# A nanobody against a putative transcriptional regulator from Lewinellaceae

The starting design is a 119-residue nanobody that sits with its CDR2 loop against a helical stretch of a putative transcriptional regulator from Lewinellaceae, while CDR1 and CDR3 reach a neighboring loop. All structures here are models, and every statement about binding is a prediction drawn from them, with nothing measured.

Target sequence: MKEALLISVKPQYVDRILDGTKTIELRKVKPRQADVQLVIIYCTYPNKEVACICKIEEILEMNPTDLWNNYNDWLGIEKASFFDYYQKSTKAVGIKIKDVVALPHELSLDEVRRRLPGFSPPQTYQYVSYKTLHACFADYSTHFIKNAPNTAPSSSRR

Starting nanobody: QVQLVESGGGLVQAGGSLRLSCAASGSISGRYKMGWYRQAPGKQRELVAAIGKYGGILYADSVKGRFTISRDNAKNTVYLQMNSLKPGDTAVYYCNLGTPRSGPGEEYWGQGTQVTVSS

Here is the predicted structure of the unmutated complex.
């Protein structure tokens, strides 16, 4: 039930997420689970590593022109590149993020695969259970993970 | 602990060049941006240039095309090549080692190095 998103982001945009100049990540489709509250950011080639975990503040959906006109200051992308990305799309999806937590030690793709055998970076969205999040990404601040909504497993201890 | 050691400032005539460097000592894990800010007398400190862990570069509009930032990851050192200097570039230049907006740790600042461009 409780899952986080894991998404792949190009290196230049990961840098903008980390420095706070990009607070809205861009997609063409909504995640299938609209109530996700955490997102794990995987930085793509050539770096190939998990860079941070963020809270999801809101998932926006509107046409590309409206998203640009209302939110361009937070997109961390040049206008030409934005409209090129959406050139064949009638809808744009914006994942508003906050509370970015960078890993003290980056998790390389090889290390992620050791923790999660068979892991492949997502093309769109991958979902990670909170059980997996706690077991495999515990290197993150426990404060951030403790504030995740309802992290207690349904209870076989009861 | 992180210490930032700046060098390369000085007095130069307009049109001249300077190269600033800033070496970070200590652990910089979790810190993703290195860069340069400047502050002229009576003005707010402003971003000059920054370079992210993953190679993203940002320049202030006033220095684009004249200044070049680069990073040597093996030495944890950032450089600012400043060409075609103008009197308006006169300021104290500060090295900065930043963190994610909500990430662990704190920003670090160098003590500053004076750049003076005479007409």
């Amino acid at each position: 039930m409780k899952e986080a998103l894991l998404i792949s982001v190009k290196p230049q945009y990961v840098d903008r997420i980390l420095d706070g100049t990009k607070t809205i990540e861009l997609r063409k489709v909504k995640p299938r689970q609209a109530d996700v509250q955490l997102v794990i950011i995987y930085c793509t080639y050539p770096n190939k590593e998990v860079a941070c975990i963020c809270k999801i503040e809101e998932i926006l959906e509107m046409n590309p022109t409206d998203l640009w006109n209302n939110y361009n200051d937070w997109l961390g992308i040049e206008k030409a590149s934005f409209f090129d990305y959406y050139q064949k799309s009638t809808k744009a999806v914006g994942i508003k993020i906050k509370d970015v937590v960078a890993l003290p030690h980056e998790l390389s793709l090889d290390e992620v695969r050791r923790r999660l055998p068979g892991f492949s970076p997502p093309q769109t969205y991958q979902y990670v259970s909170y059980k997996t999040l706690h077991a495999c990404f515990a290197d993150y601040s426990t404060h951030f993970i403790k504030n995740a909504p309802n992290t207690a497993p349904s209870s076989s201890r009861r | 602990q992180v210490q930032l050691v700046e060098s390369g400032g000085g007095l130069v005539q307009a049109g001249g060049s300077l190269r600033l460097s800033c070496a970070a000592s200590g652990s910089i894990s979790g810190r993703y941006k290195m860069g340069w800010y400047r502050q002229a007398p009576g003005k707010q400190r402003e971003l000059v240039a920054a370079i992210g862990k993953y190679g993203g570069i940002l320049y202030a509009d006033s220095v684009k095309g004249r200044f070049t930032i680069s990073r040597d990851n093996a030495k944890n050192t950032v450089y600012l090549q400043m060409n075609s200097l103008k009197p308006g570039d006169t300021a104290v230049y500060y090295c900065n080692l930043g963190t994610p907006r909500s990430g662990p740790g704190e920003e670090y600042w160098g003590q500053g190095t004076q750049v003076t461009v005479s007409s």

Residues are numbered sequentially along each chain, without an antibody numbering scheme. In CDR2, the backbone from Lys53 to Gly56 hydrogen-bonds to target Asp15, and Lys53 forms salt bridges with target Glu49 and Glu106. The nanobody's Tyr54 lies among target Pro11, Val14, Asp15, Leu18, Cys43, Asn47, Glu49 and Ala51, hydrogen-bonding to Glu49. Its Tyr32 and Pro100 rest against target Leu18 and Ala102.

Each round makes substitutions in the parent sequence, the best design so far, and is compared with it.

## The pocket around nanobody position 54

Round 1 puts glutamate in place of Tyr54, and the variant is predicted to bind far worse. No reliable pose emerges, so the explanation must be inferred from the parent. Glutamate gives up the ring that fills a largely nonpolar pocket and would bring a negative charge near target Asp15 and Glu49.

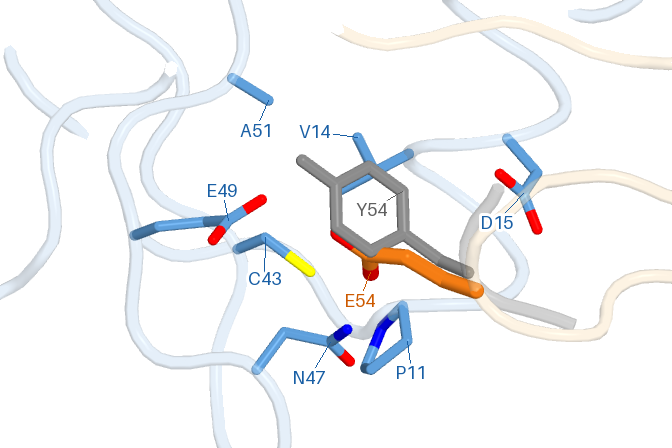
Glutamate in place of Tyr54, overlaid on the parent's pose near target Pro11, Asp15 and Glu49, with the old side chain gray, the new one orange and target residues blue. In every panel, a dashed line is a polar contact in that particular model; some don't hold up in repeat predictions, and the text doesn't count them.

Round 2 tries arginine in place of Tyr54 and comes out far behind in the prediction, again without a dependable pose. A positive charge might seem suited to the nearby acids, but with both charges disfavored, the pocket probably depends on the shape and packing of the ring. Tyrosine stays.

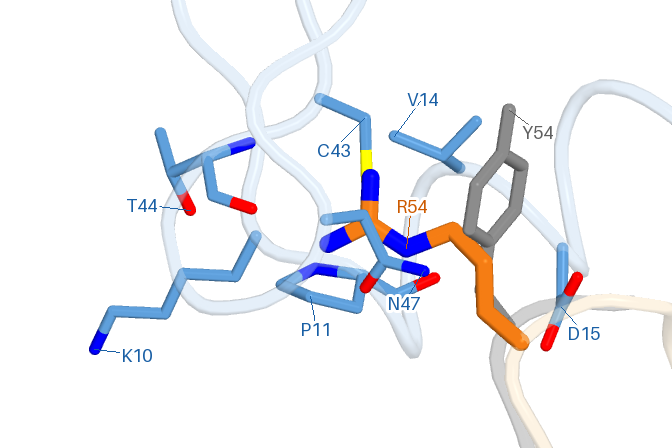
Arginine in place of Tyr54, overlaid on the parent's pose near target Pro11, Asp15 and Cys43.

## CDR1 and the flanks of the pocket

Round 3 combines valine in place of Met34 with arginine in place of Lys53, and the pair is predicted to bind better. Neither side chain at position 34 makes a lasting target contact. The pose shifts, and Arg53 keeps the backbone hydrogen bond to target Asp15 but lacks the lysine's salt bridges. These contacts do not explain the gain, nor can either substitution take sole credit. Both enter the parent sequence.

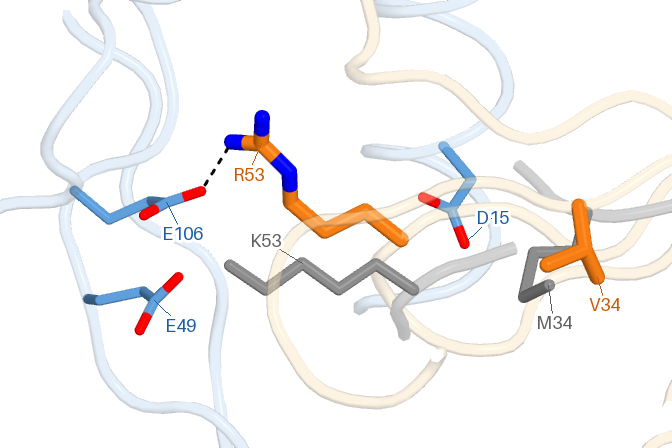
Arginine in place of Lys53 and valine in place of Met34, with target Asp15, Glu49 and Glu106.

With valine in place of Tyr32, round 4 comes out about level in the prediction. In the current parent, the tyrosine no longer has a steady hold on the target. The smaller valine settles against target Leu18 as the pose moves, a reasonable nonpolar match that brings no clear advantage. It is not adopted here.

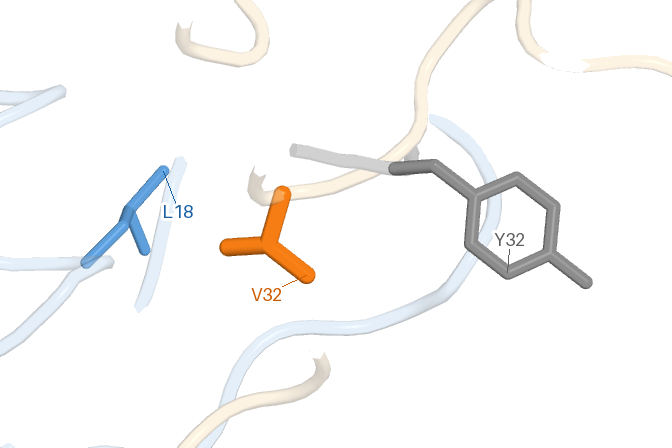
Valine in place of Tyr32 beside target Leu18, with the parent overlaid on the new pose.

Round 5 places phenylalanine at both Leu58 and Tyr59, and the variant is predicted to bind worse. Leu58 only grazes target Arg16, Asp19 and Thr21, and neither phenylalanine engages the target steadily. Tyr59 had no steady contact to lose, so the contacts say little about the decline. The parent is kept.

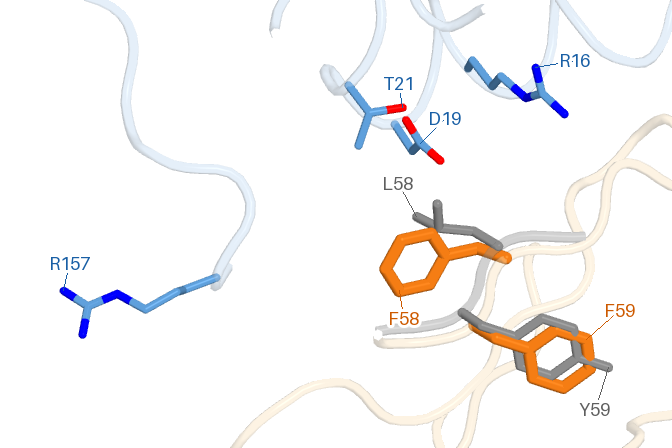
Phenylalanine in place of Leu58 and Tyr59, with target Arg16, Asp19 and Thr21.

## CDR2 and CDR3 around target Leu18

Round 6 pairs tryptophan in place of Tyr54 with leucine in place of Arg101, falling far behind in the prediction. The model finds no convincing pose. The nanobody's Arg101 only brushes target Leu18 and Val100, so suspicion falls on position 54, where tryptophan is bulkier and lacks the hydroxyl. The two effects cannot be separated, and both substitutions are dropped.

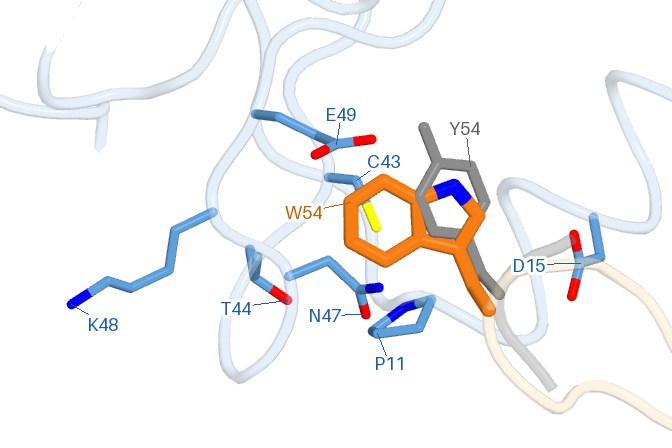
Tryptophan in place of Tyr54, overlaid on the parent's pose near target Pro11, Cys43 and Glu49.

In round 7, valine in place of Tyr32 and arginine in place of Pro100 come out ahead in the prediction. Val32 again meets target Leu18, while position 100 trades proline's contact with Leu18 for arginine's with target Pro104. In the shifted pose, the nanobody's Arg53 also lies against Leu18, and its Ser102 forms a backbone-to-backbone hydrogen bond with target Ala102.

Since valine alone made little difference, the arginine probably drives the gain, perhaps with valine's help. Removing proline's rigid ring may let CDR3 settle along the target's loop. Both substitutions are carried forward.

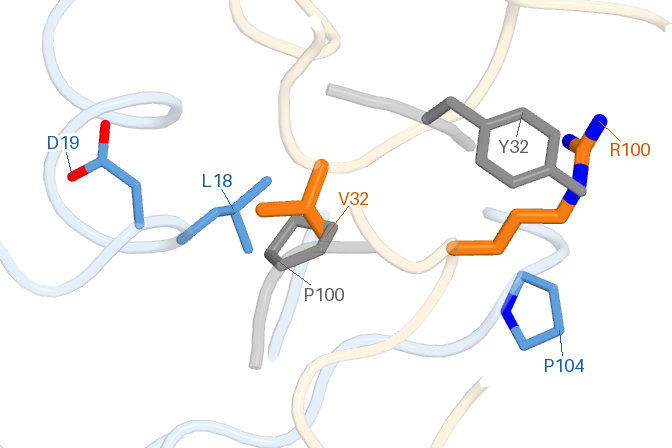
Arginine in place of Pro100 and valine in place of Tyr32 near target Leu18, Asp19 and Pro104, with the parent overlaid on the new pose.

## The CDR2 turn over target Asp15

Round 8 introduces phenylalanine in place of Gly52 and is predicted to bind far worse. Where glycine hardly reaches target Asp15, the ring presses against Asp15 and Asp19, both poor partners for a hydrophobic group. The salt bridge from framework Lys64 to target Glu78 disappears, as does the backbone pairing of nanobody Ser102 with target Ala102. The added bulk seems to disturb the wider fit, and glycine stays.

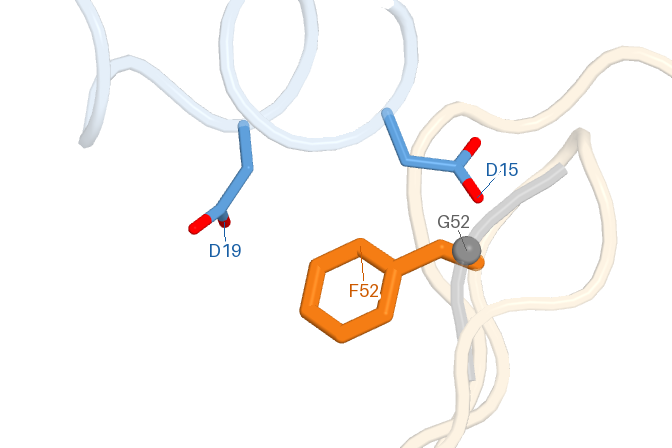
Phenylalanine in place of Gly52, with target Asp15 and Asp19.

Aspartate in place of Arg53 and glutamine in place of Ile57 leave round 9 far behind in the prediction. In this parent, Arg53 lies against target Leu18, hydrogen-bonds to the backbone of target Leu103 and forms a salt bridge with target Glu106. Aspartate retains only the backbone bond to Asp15, while position 57 skims target Arg16 either way. The pose moves, and the nanobody's Arg100 and Ser102 lose contacts with the target's loop. Charge reversal beside an acidic surface is the likelier cause, though it is not tested alone. Neither substitution is kept.

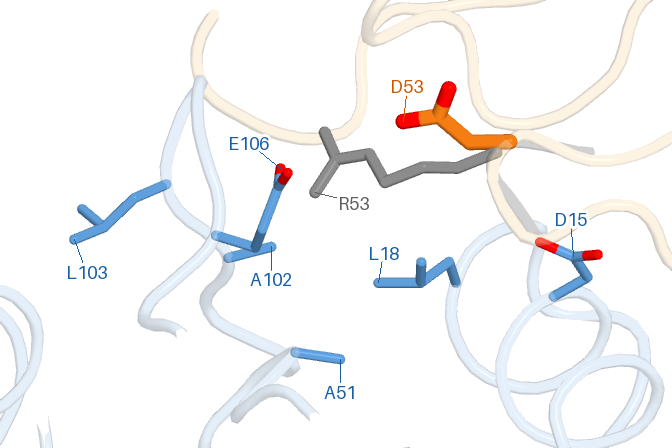
Aspartate in place of Arg53, with target Asp15, Leu18, Leu103 and Glu106.

Round 10, with serine in place of Gly55 and leucine in place of the nanobody's Glu106, is predicted to bind worse. Ser55 preserves the backbone bond to target Asp15, and nanobody position 106 has no stable contact before or after. The bridge from Lys64 to target Glu78 is lost. The turn may prefer glycine's flexibility, but either substitution could be responsible, and the parent stands.

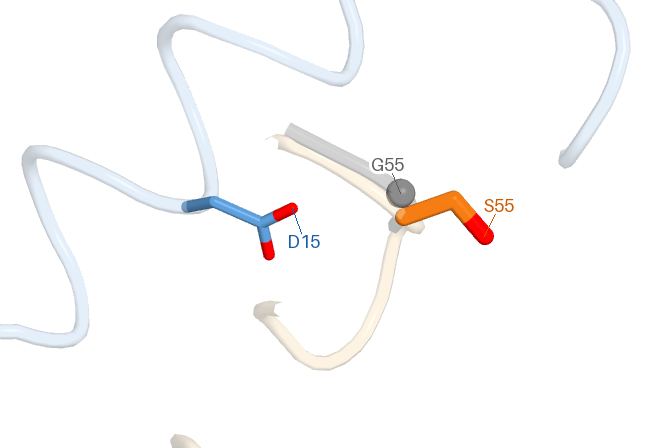
Serine in place of Gly55, with target Asp15.

## CDR3 and the target loop from Val100 to Pro104

Round 11 puts aspartate in place of Gly55 and tyrosine in place of Ser102, and comes out far behind in the prediction. Asp55 keeps its backbone bond but sets one acid beside another, target Asp15. Ser102 had hydrogen-bonded to the backbone of target Val100 and Ala102 and touched Val101, whereas tyrosine finds no steady partner.

The nanobody's Arg31 gains a salt bridge to target Glu49, but Val32, Arg53 and Lys64 lose their links to target Leu18, Leu103 and Glu78, respectively. Repulsion and excess bulk are both plausible causes, and the variant is set aside.

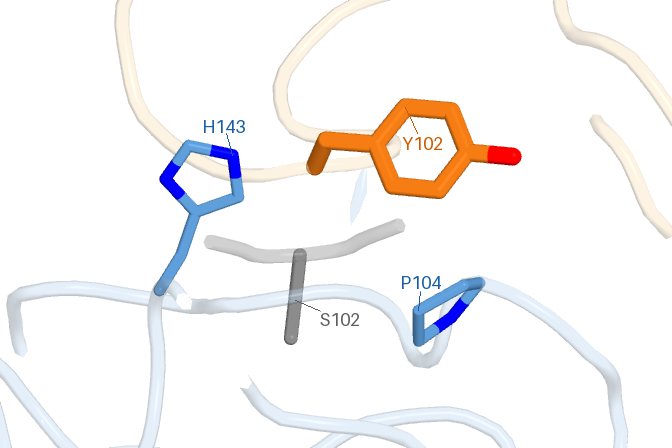
Tyrosine in place of Ser102 with target Pro104 and His143, the parent overlaid on the new pose.

Round 12 combines asparagine in place of Tyr54 with isoleucine in place of Ser102, and is predicted to bind far worse. No trustworthy pose results. Small, polar asparagine would leave much of the pocket empty, consistent with the other replacements of Tyr54. The round therefore says little about isoleucine, and the parent is unchanged.

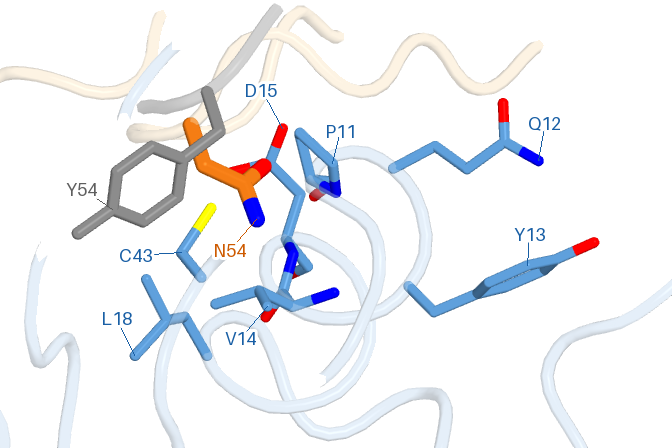
Asparagine in place of Tyr54, overlaid on the parent's pose near target Pro11, Val14 and Leu18.

Leucine in place of both Ser29 and the nanobody's Glu106 puts round 13 far behind in the prediction. Neither position holds the target steadily in parent or variant, yet the pose shifts. Salt bridges form from Arg31 to target Glu106 and from Arg53 to target Glu49, while Val32, Arg53 and Ser102 lose their links to target Leu18, Leu103 and Ala102, respectively. The new charge pairs apparently cannot replace that packing and backbone bonding. Why the pose moves is unclear, and both leucines are discarded.

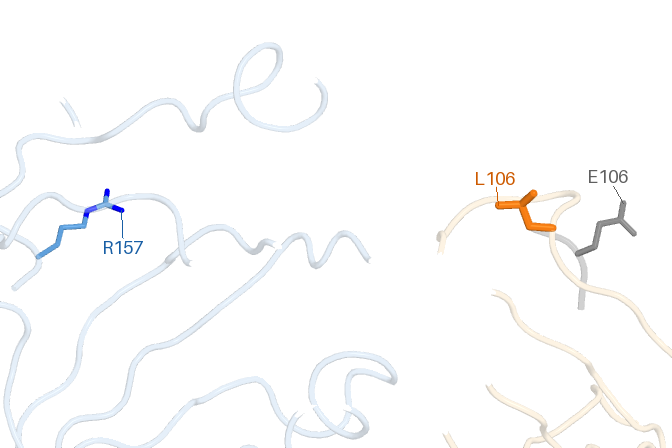
Leucine in place of the nanobody's Glu106, with target Arg157.

In round 14, proline in place of Gly103 is predicted to bind better. Glycine has no regular contact, and proline only brushes target Val101, which hardly accounts for the gain. Proline restricts the backbone, so it may steady CDR3 next to the pairing between nanobody Ser102 and target Ala102. It joins the parent sequence.

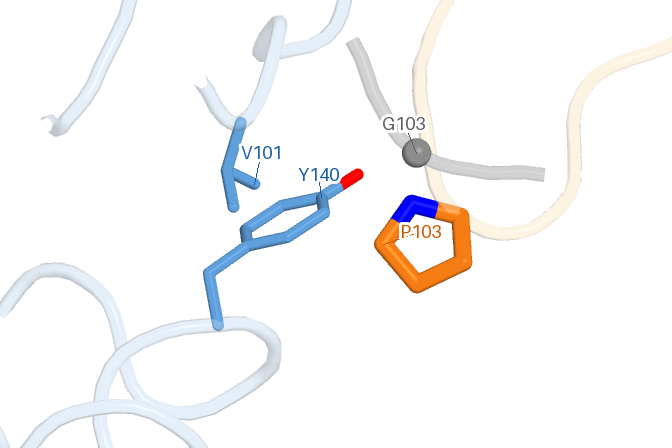
Proline in place of Gly103 with target Val101 and Tyr140, the parent overlaid on the new pose.

Round 15 brings tyrosine in place of Ile57 and isoleucine in place of Ser102, and comes out ahead in the prediction. Position 57 goes from skimming target Arg16 to hydrogen-bonding it through the nanobody backbone. Ile102 gives up serine's side-chain hydrogen bond but keeps the backbone pairing with target Ala102, and nestles against target Leu18, Val100 and Ala102. A branched hydrocarbon suits that nonpolar patch, although the credit cannot be divided between the substitutions. Both are kept.

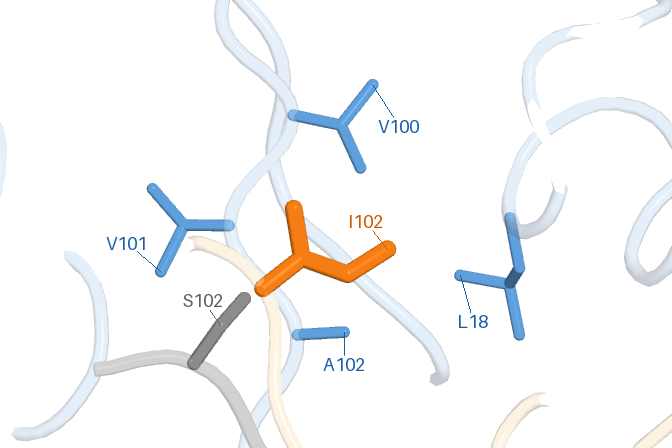
Isoleucine in place of Ser102, with target Leu18, Val100, Val101 and Ala102.

## The assembled interface

The design from round 15 is the best overall. It carries Val32, Val34, Arg53, Tyr57, Arg100, Ile102 and Pro103, has a confidently modeled interface, and is predicted to bind far better than the starting nanobody.

Final nanobody: QVQLVESGGGLVQAGGSLRLSCAASGSISGRVKVGWYRQAPGKQRELVAAIGRYGGYLYADSVKGRFTISRDNAKNTVYLQMNSLKPGDTAVYYCNLGTRRIPPGEEYWGQGTQVTVSS

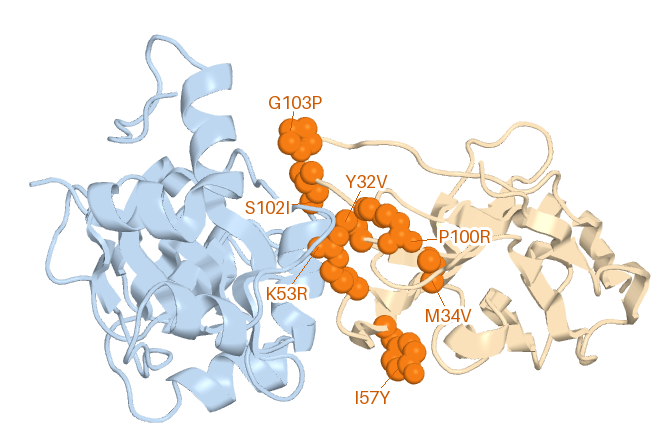
The final complex, with the target pale blue, the nanobody pale orange and the side chains that differ from the start as orange spheres.

## What the target wants from a binder

The predictions favor tyrosine at nanobody position 54, filling the pocket around target Pro11, Val14 and Cys43 and hydrogen-bonding to Glu49. Around it, they favor glycines at 52 and 55 in a turn whose backbone grips target Asp15, and a long, positive side chain at 53 reaching target Glu106. Tyr57 and Leu58 attend to target Arg16, and framework Lys64 pairs with target Glu78.

On the other side of the interface, the favored design covers target Leu18 with branched nonpolar side chains at 32 and 102. It lays arginines at 100 and 101 against target Pro104 and pairs the CDR3 backbone with target Ala102, with proline following at nanobody position 103.

The predictions argue against replacing Tyr54 or adding bulk at 52. Less certainly, because these substitutions come only in pairs, they disfavor acids at 53 or 55, serine at 55, phenylalanines at 58 and 59, tyrosine at 102 and leucine at 29 or 106. New salt bridges are not expected to help when they come at the cost of the packing on target Leu18 and the hydrogen bonds to the target's loop.